Engineer: The target is a VapC family toxin from a type II toxin-antitoxin system of an Acidobacteriota bacterium: MQETLLDTDTISLFLRSQPSVMTEAGNYLKFYQGFTFSIISRFEVLRGLKIKNAQIQIAKFERISSISRVLNLNDAIILRASDIYADLYKHGQIIGDADILIAATALENNLPIITNNEKHFNRISGLQILNWNK

The starting design is a minibinder of 63 residues: VATEEELRRQKRRFKRAARRFRRNGGTNPEDARELAQALRRYSYSASQSGDPDSPLVIVEAFL

Modelled complex:
Amino acid sequence: MQETLLDTDTISLFLRSQPSVMTEAGNYLKFYQGFTFSIISRFEVLRGLKIKNAQIQIAKFERISSISRVLNLNDAIILRASDIYADLYKHGQIIGDADILIAATALENNLPIITNNEKHFNRISGLQILNWNK
Amino acid sequence: VATEEELRRQKRRFKRAARRFRRNGGTNPEDARELAQALRRYSYSASQSGDPDSPLVIVEAFL
């Protein structure tokens, strides 16, 4: 089974116990014993939970994060993200900055992305896309 | 090939390690290491036995 980068959407579905995501995550964890996600997704999940004062969910997410590979940004990722933005702008297909940074993180680490937002990520050349909610 | 009793034993050990990890807030490195070890052993036993419930048992440890 291949290591994959989970986007923010997929992590949120896991925290909500969405059935197909739970089954796929359980099978993944047999091989990797933790998730892999971007520092950007960590920010997005935490800000959403903090707006709601969801302390139980924050505690659950912090436990998951503590055993996970949280991938930091670096200059190579920033340069790739800027190239992605410029290309999408020229084709009238801009997506949000967080999605671009997450995609660049996946590309620079040679990882597929797990997302429920396939239409957004399909616009990015070279990105392998999987979906646990299908 | 893991016996049915061995699978039950590894499942119990995994659930205990997960409860301790959660109870201590998930920030204790020794709890995380013990959980990872128990997870590997349970995953191996479940794989050998073809246990269809193991994915859900595993994810519930983190929730």
């Amino acid at each position: 089974m291949q290591e994959t980068l989970l986007d923010t959407d997929t992590i949120s579905l896991f925290l909500r116990s969405q059935p197909s995501v739970m089954t796929e995550a359980g099978n993944y964890l047999k091989f990797y014993q933790g998730f892999t996600f971007s520092i950007i997704s960590r920010f997005e999940v935490l800000r959403g939970l903090k707006i709601k004062n969801a302390q139980i969910q924050i505690a659950k997410f912090e436990r998951i994060s503590s055993i996970s590979r949280v991938l930091n940004l670096n200059d190579a990722i920033i340069l790739r993200a800027s190239d992605i933005y410029a290309d999408l702008y020229k084709h009238g297909q801009i997506i949000g900055d967080a999605d671009i940074l997450i995609a660049a993180t996946a590309l620079e680490n040679n990882l597929p992305i797990i997302t429920n937002n396939e239409k957004h990520f399909n616009r990015i050349s070279g990105l392998q896309i999987l979906n646990w909610n299908k | 090939v893991a016996t049915e009793e061995e699978l039950r034993r590894q499942k119990r050990r995994f659930k205990r390690a997960a409860r301790r990890f959660r109870r201590n807030g998930g920030t204790n490195p020794e709890d995380a290491r013990e959980l990872a070890q128990a997870l590997r052993r349970y995953s191996y036993s479940a794989s050998q036995s073809g246990d269809p419930d193991s994915p859900l048992v595993i994810v519930e440890a983190f929730l």

Where do they meet?

Analyst: The structures and binding effects are all computed, not measured, and may be mistaken. The site is mostly helical. The binder's third helix and tail lay Pro55, Ile58, Val59, Phe62 and Leu63 across a surface that includes target Phe14, Met22, Leu29, Lys30 and Ile67. Its first helix meets target Arg63 and Ile67, and its second reaches Lys30 and the loop residue Gln33.

Engineer: Call the best design so far the template. What do L39A and F62N do to it?

Analyst: The pair is predicted to be very harmful. Binder Leu39, in the second helix, rests against target Gln33, while Phe62 covers target Leu29 and Ile67. The mutant has no reliable placement. Losing hydrophobic surface at both positions is a likely cause, though their effects cannot be separated.

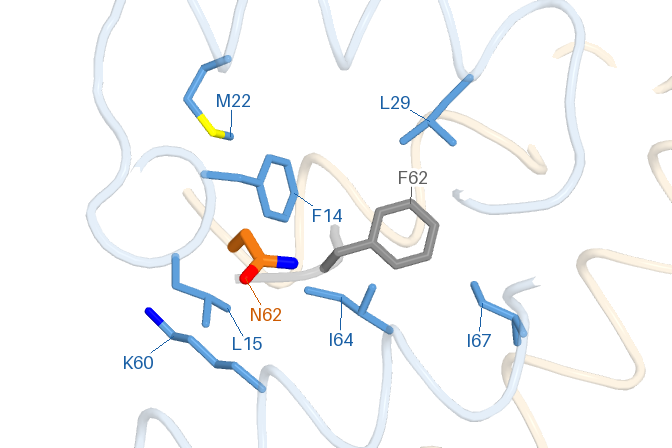
F62N, with the old side chain gray, the new one orange, and target residues including Leu29, Ile64 and Ile67 blue. In every panel, a dashed line is a polar contact in that particular model; the text goes by what most predictions agree on, which may be fewer bonds.

Engineer: What about R22Y, S43Q and F62G?

Analyst: The modelled interface deteriorates sharply. In the template, Arg22 in the first helix lies against target Arg63, and Ser43 in the second against target Lys30. The new contacts are uncertain. Glycine removes the side chain covering target Leu29 and Ile67 and may loosen the helix, but any of the swaps could contribute.

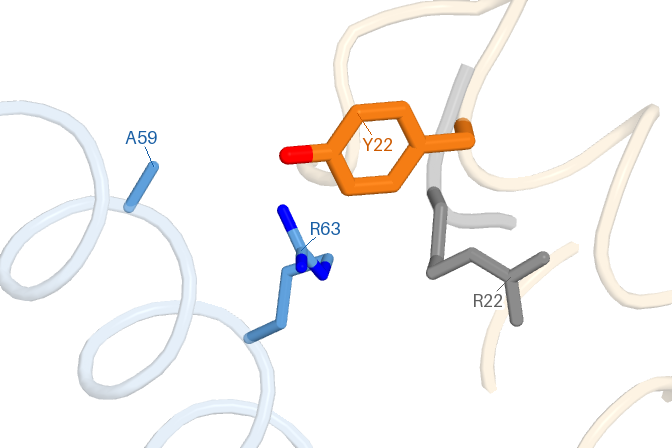
R22Y near target Ala59 and Arg63, with the mutant laid onto the template's pose.

Engineer: And V59I alone?

Analyst: It is disfavored by the calculation. Binder Val59 fits against target Phe14, Met22 and Ala25, and with isoleucine the binder cannot be placed with confidence. Both side chains are hydrophobic and branched, so there may simply be too little room for another carbon.

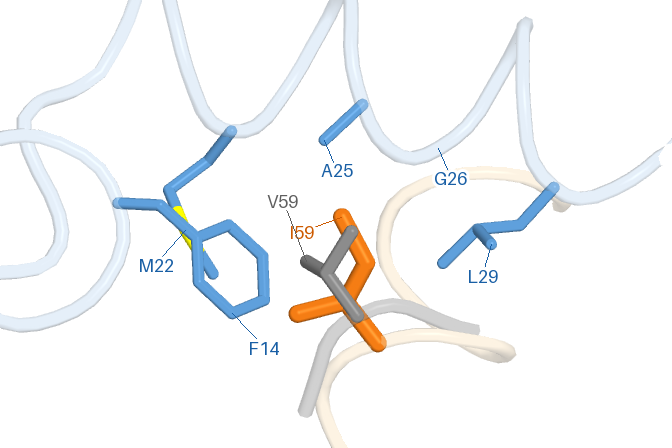
V59I among target Phe14, Met22, Ala25, Gly26 and Leu29.

Engineer: How do F21Q and I58M fare?

Analyst: Together they are predicted to be harmful. Phe21, in the binder's first helix, contacts target Arg63 and Ile67, and Ile58 contacts target Leu29 and Lys30. No dependable arrangement emerges for the mutant. Trading a ring for a polar amide could cost packing, as could trading a branched chain for a flexible one.

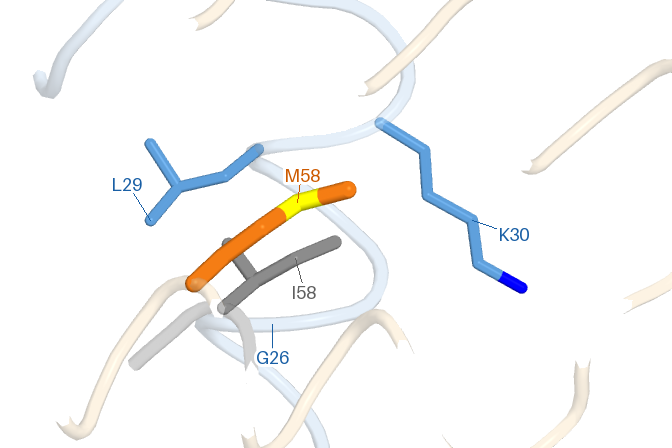
I58M beside target Gly26, Leu29 and Lys30.

Engineer: Suppose the second helix takes L39M, R40I and S43D.

Analyst: That mutant is strongly disfavored by the calculation. Binder Leu39 and Arg40 both lean on target Gln33, with Arg40 also hydrogen bonding to it, and Ser43 touches target Lys30. Isoleucine's side chain cannot make that bond. Aspartate could in principle pair with the lysine, but the pose is too uncertain to tell.

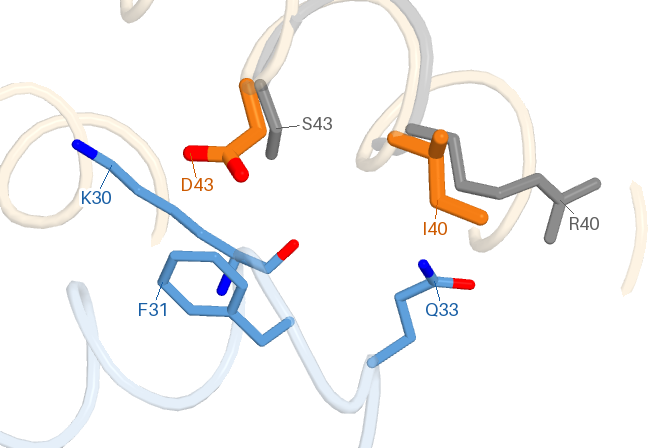
R40I and S43D near target Lys30, Phe31 and Gln33, with the mutant laid onto the template's pose.

Engineer: What does L39Y do by itself?

Analyst: It is predicted to be very harmful. The leucine sits against target Gln33, whereas the tyrosine mutant finds no convincing fit. This swap isolates position 39 and suggests that a large, rigid ring is hard to accommodate there.

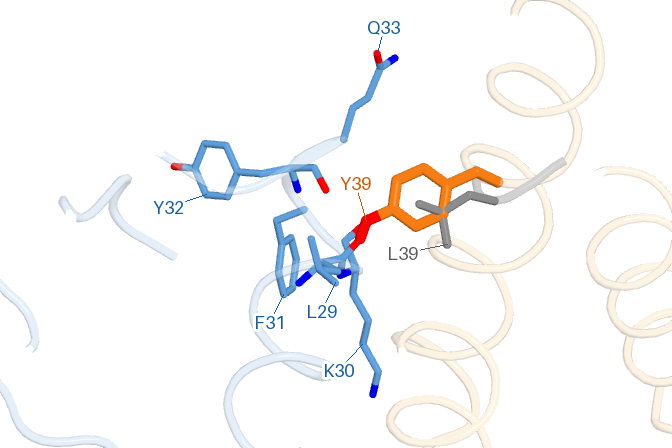
L39Y beside the target stretch from Leu29 to Gln33.

Engineer: And S43A with L56M?

Analyst: The modelled interface deteriorates badly. Binder Ser43, next to target Lys30, loses its hydroxyl, while Leu56 in the third helix only grazes target Met22 and Thr23. The mutant's placement is unresolved, and these modest contacts do not explain so large an effect.

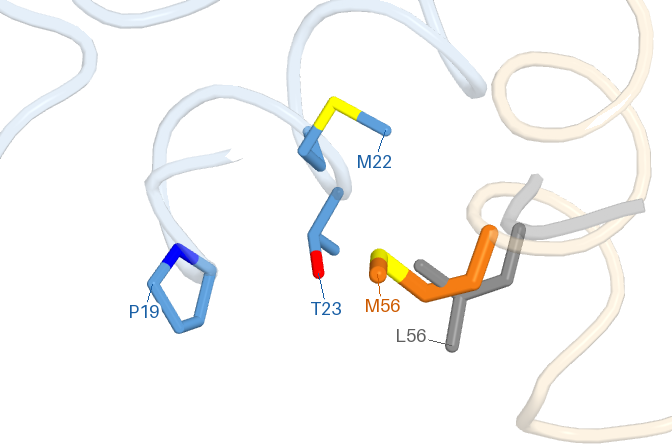
L56M near target Pro19, Met22 and Thr23.

Engineer: What comes of F21W and S49L?

Analyst: The modelled interface improves, and this mutant becomes the template. Trp21 packs against target Arg63 and Ile67 as phenylalanine does, and its larger ring may cover them more fully. Position 49, in the second helix, has no lasting target contact as either residue. Tryptophan is the more obvious candidate, but neither swap appears alone.

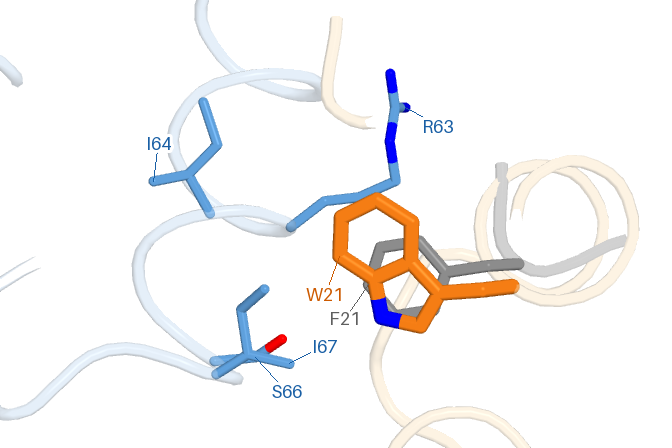
F21W beside target Arg63, Ile64, Ser66 and Ile67.

Engineer: How about A36K?

Analyst: It is predicted to be very helpful and joins the template. Ala36, in the second helix, touches only target Gln33. Lysine keeps that contact, reaches target Ile67 and hydrogen bonds to its backbone. The long chain probably supplies packing while delivering an amino group to a backbone carbonyl that alanine cannot engage.

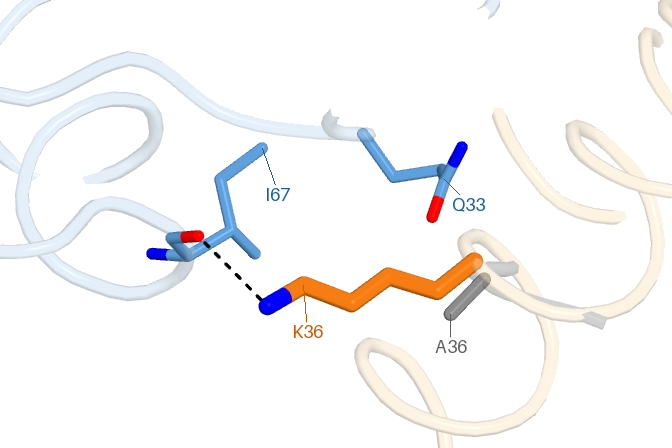
A36K with target Gln33 and Ile67.

Engineer: What happens with R40H and D51E?

Analyst: They are strongly disfavored by the calculation. Binder Arg40 rests on target Gln33, and the loop residue Asp51 brushes target Lys30, but neither replacement holds a contact. Binder Lys36 also loses its hydrogen bond to the backbone of target Ile67, so the damage seems to spread beyond the swapped positions.

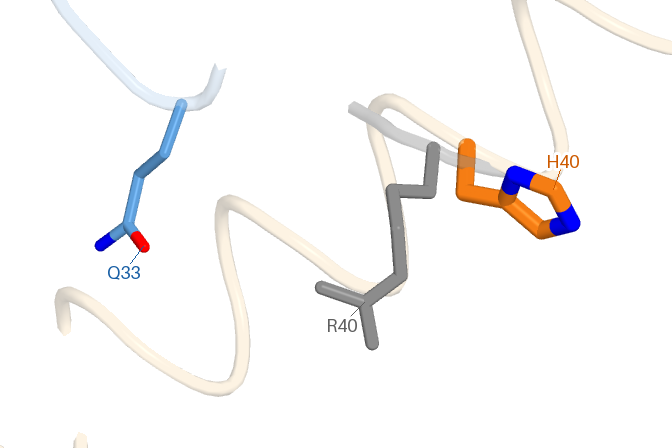
R40H near target Gln33.

Engineer: And L56M with I58Q?

Analyst: This combination is predicted to be very harmful. Binder Leu56 has only a glancing contact with target Met22 and Thr23, while Ile58 lies against target Leu29 and Lys30. The mutant yields no trustworthy pose. A polar amide may suit the leucine and the lysine's carbon chain poorly, although L56M could share the blame.

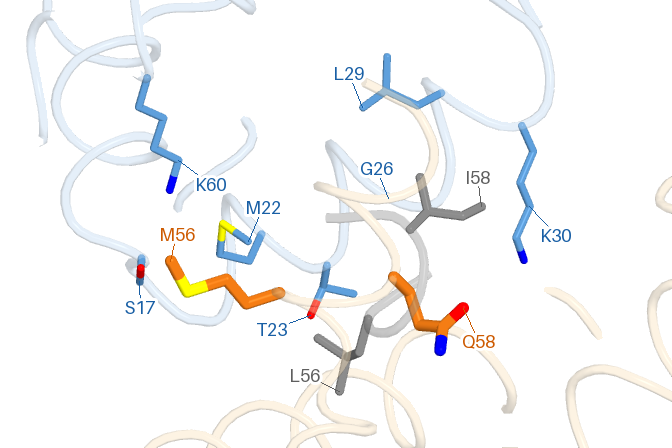
I58Q and L56M with target residues including Met22, Thr23, Leu29 and Lys30.

Engineer: What about I58V?

Analyst: It is predicted to be harmless, with no clear gain, so the template keeps isoleucine. Valine still meets target Leu29 and Lys30, and binder Ser54 picks up packing against Lys30 as Pro55 gives it up. A smaller branched hydrophobic residue appears sufficient here.

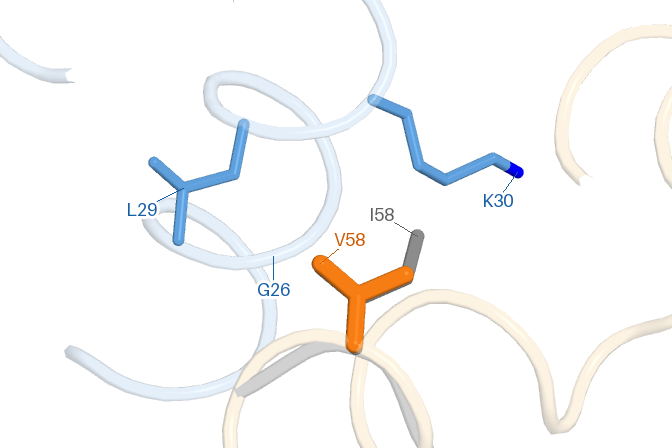
I58V beside target Gly26, Leu29 and Lys30.

Engineer: How does the mutant with V1H, V59A and F62L do?

Analyst: It is favored by the calculation, and all three swaps enter the template. Ala59 keeps target Met22 but gives up Phe14 and Ala25. Leu62 retains target Leu29 and Ile67 and adds Ile64. Binder Glu60 now reaches target Met22, and Leu63 reaches target Leu15. Smaller side chains may let the third helix settle closer. Position 1, at the binder's tip, holds no target contact before or after, though no single swap can take the credit.

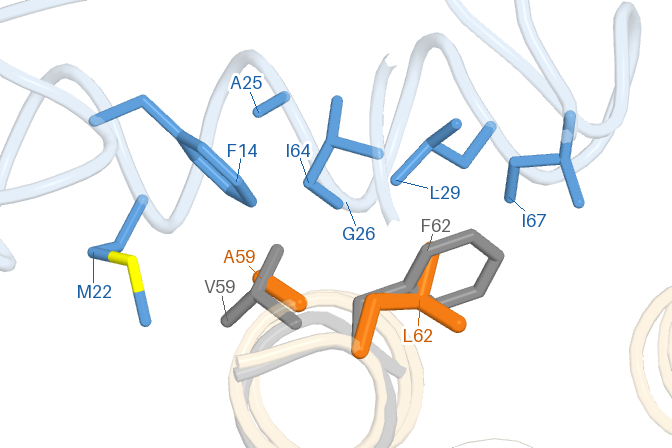
F62L and V59A with target residues including Phe14, Met22, Leu29, Ile64 and Ile67.

Engineer: What do P55M and I58L do?

Analyst: The modelled interface deteriorates. Binder Pro55 lies on target Gly26, Asn27 and Lys30, and methionine keeps the first two but exchanges Lys30 for Thr23. Leu58 has the same partners as isoleucine. Proline's rigidity early in the helix may matter, or the branching at 58, but the contacts do not settle it.

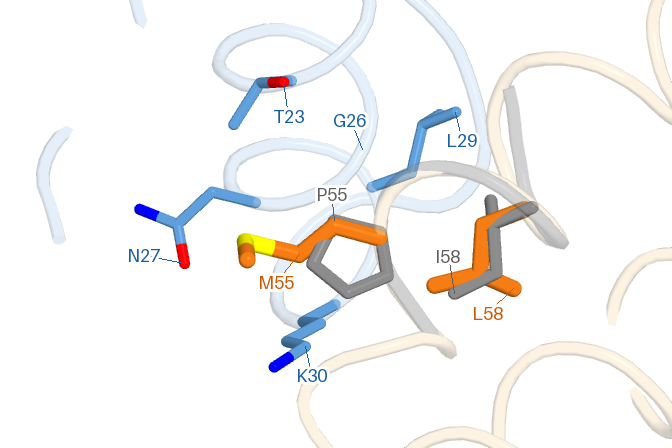
P55M and I58L near target Thr23, Gly26, Asn27, Leu29 and Lys30.

Engineer: And R19K, A32I and S47D?

Analyst: They are predicted to be harmless but no real help, so the template stands. Position 19, in the first helix, has no persistent contact either way. In the second helix, Ile32 packs against target Ser66 and Ile67, where alanine only skims Ile67. Asp47 turns serine's faint contact with target Lys30 into a salt bridge. The cost of shedding water may offset these gains.

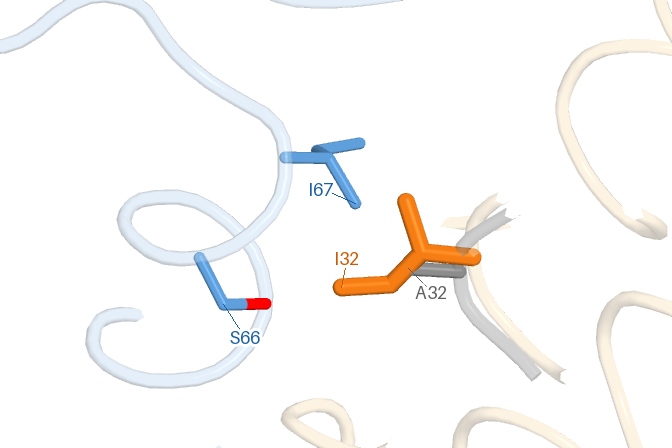
A32I beside target Ser66 and Ile67.

Engineer: What is the effect of T27K?

Analyst: The modelled interface holds about level, and the swap is not kept. Neither residue at this binder loop position engages the target steadily, which probably explains the tolerance. Elsewhere, binder Ile58 gains a contact with target Gly26, to no evident benefit.

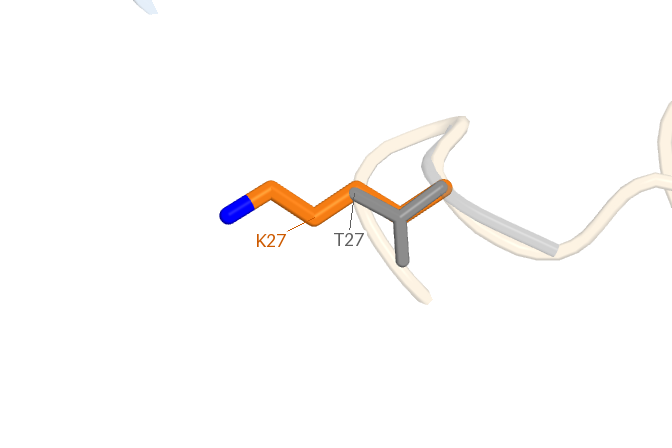
T27K, with no target residue close enough to be drawn.

Engineer: How about R22K, R40S and I58P?

Analyst: The set is strongly disfavored by the calculation. It replaces the binder arginines lying against target Arg63 and Gln33, along with the isoleucine on target Leu29 and Lys30, and where the mutant sits is unclear. Proline may distort the third helix, and serine may be too short to reach Gln33.

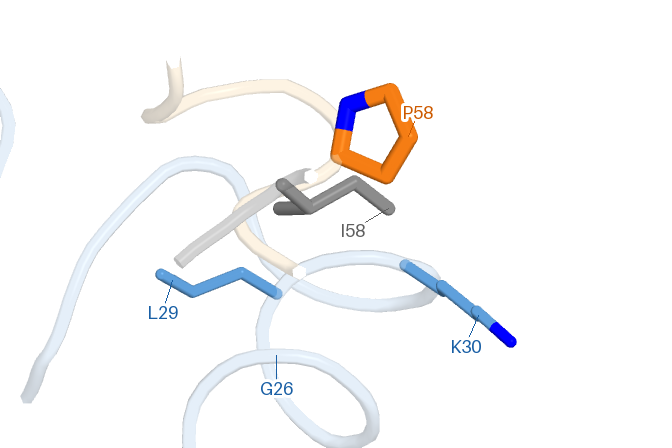
I58P near target Gly26, Leu29 and Lys30.

Engineer: And A32I with S47D, leaving Arg19 in place?

Analyst: The pair is neither favored nor disfavored by the calculation, and the template stays. Two faint contacts again become packing of Ile32 against target Ser66 and Ile67 and a salt bridge from Asp47 to target Lys30. Meanwhile, binder Pro55 loses target Lys30 and Glu60 loses target Met22, so contacts may simply be traded.

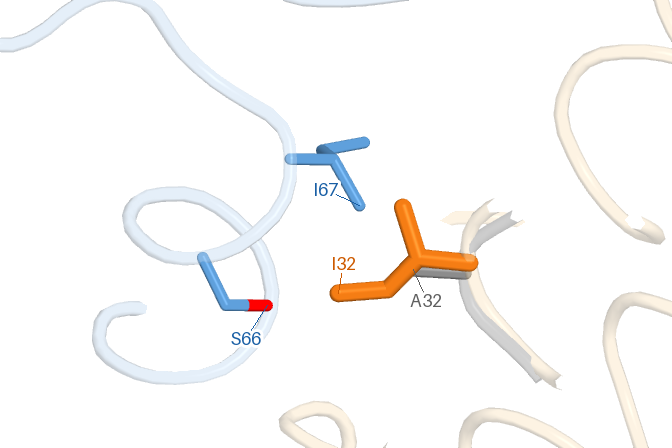
A32I with target Ser66 and Ile67.

Engineer: Which design is best overall?

Analyst: The one carrying V1H, F21W, A36K, S49L, V59A and F62L, whose interface is confidently modelled and predicted to be far better than the starting one: HATEEELRRQKRRFKRAARRWRRNGGTNPEDARELKQALRRYSYSASQLGDPDSPLVIAEALL

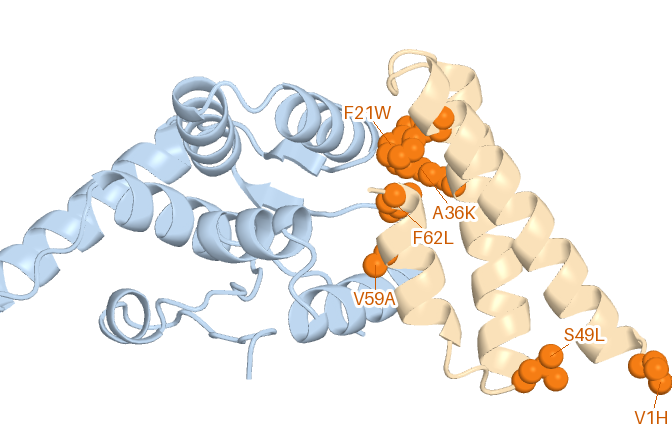
The whole final complex, with the target pale blue, the binder pale orange and side chains that differ from the start as orange spheres.

Engineer: What does this target want from a binder?

Analyst: The predictions favor compact nonpolar side chains along the binder's third helix and tail. Pro55 covers target Gly26, Asn27 and Lys30, isoleucine or valine at 58 meets Leu29 and Lys30, and Ala59 meets Met22. Leu62 and Leu63 cover the target's hydrophobic patch around Phe14, Leu15, Ile64 and Ile67.

The clearest single predicted gain is lysine at 36, which reaches the backbone of target Ile67. A large aromatic at 21 seems to suit target Arg63 and Ile67, though that evidence comes from paired swaps. The predictions also favor keeping Leu39 and Arg40 against target Gln33, and Ser43 beside target Lys30. Hydrogen bonds from binder Gly26, Ser54 and Leu63 to target Ser66, Lys30 and Arg63, respectively, round out the modelled interface.

They disfavor tyrosine at 39 and isoleucine at 59, as well as combinations that put asparagine or glycine at 62, put glutamine or proline at 58, or replace Arg40. Extra contacts from positions 32 and 47, even a salt bridge, bring no clear predicted gain in binding.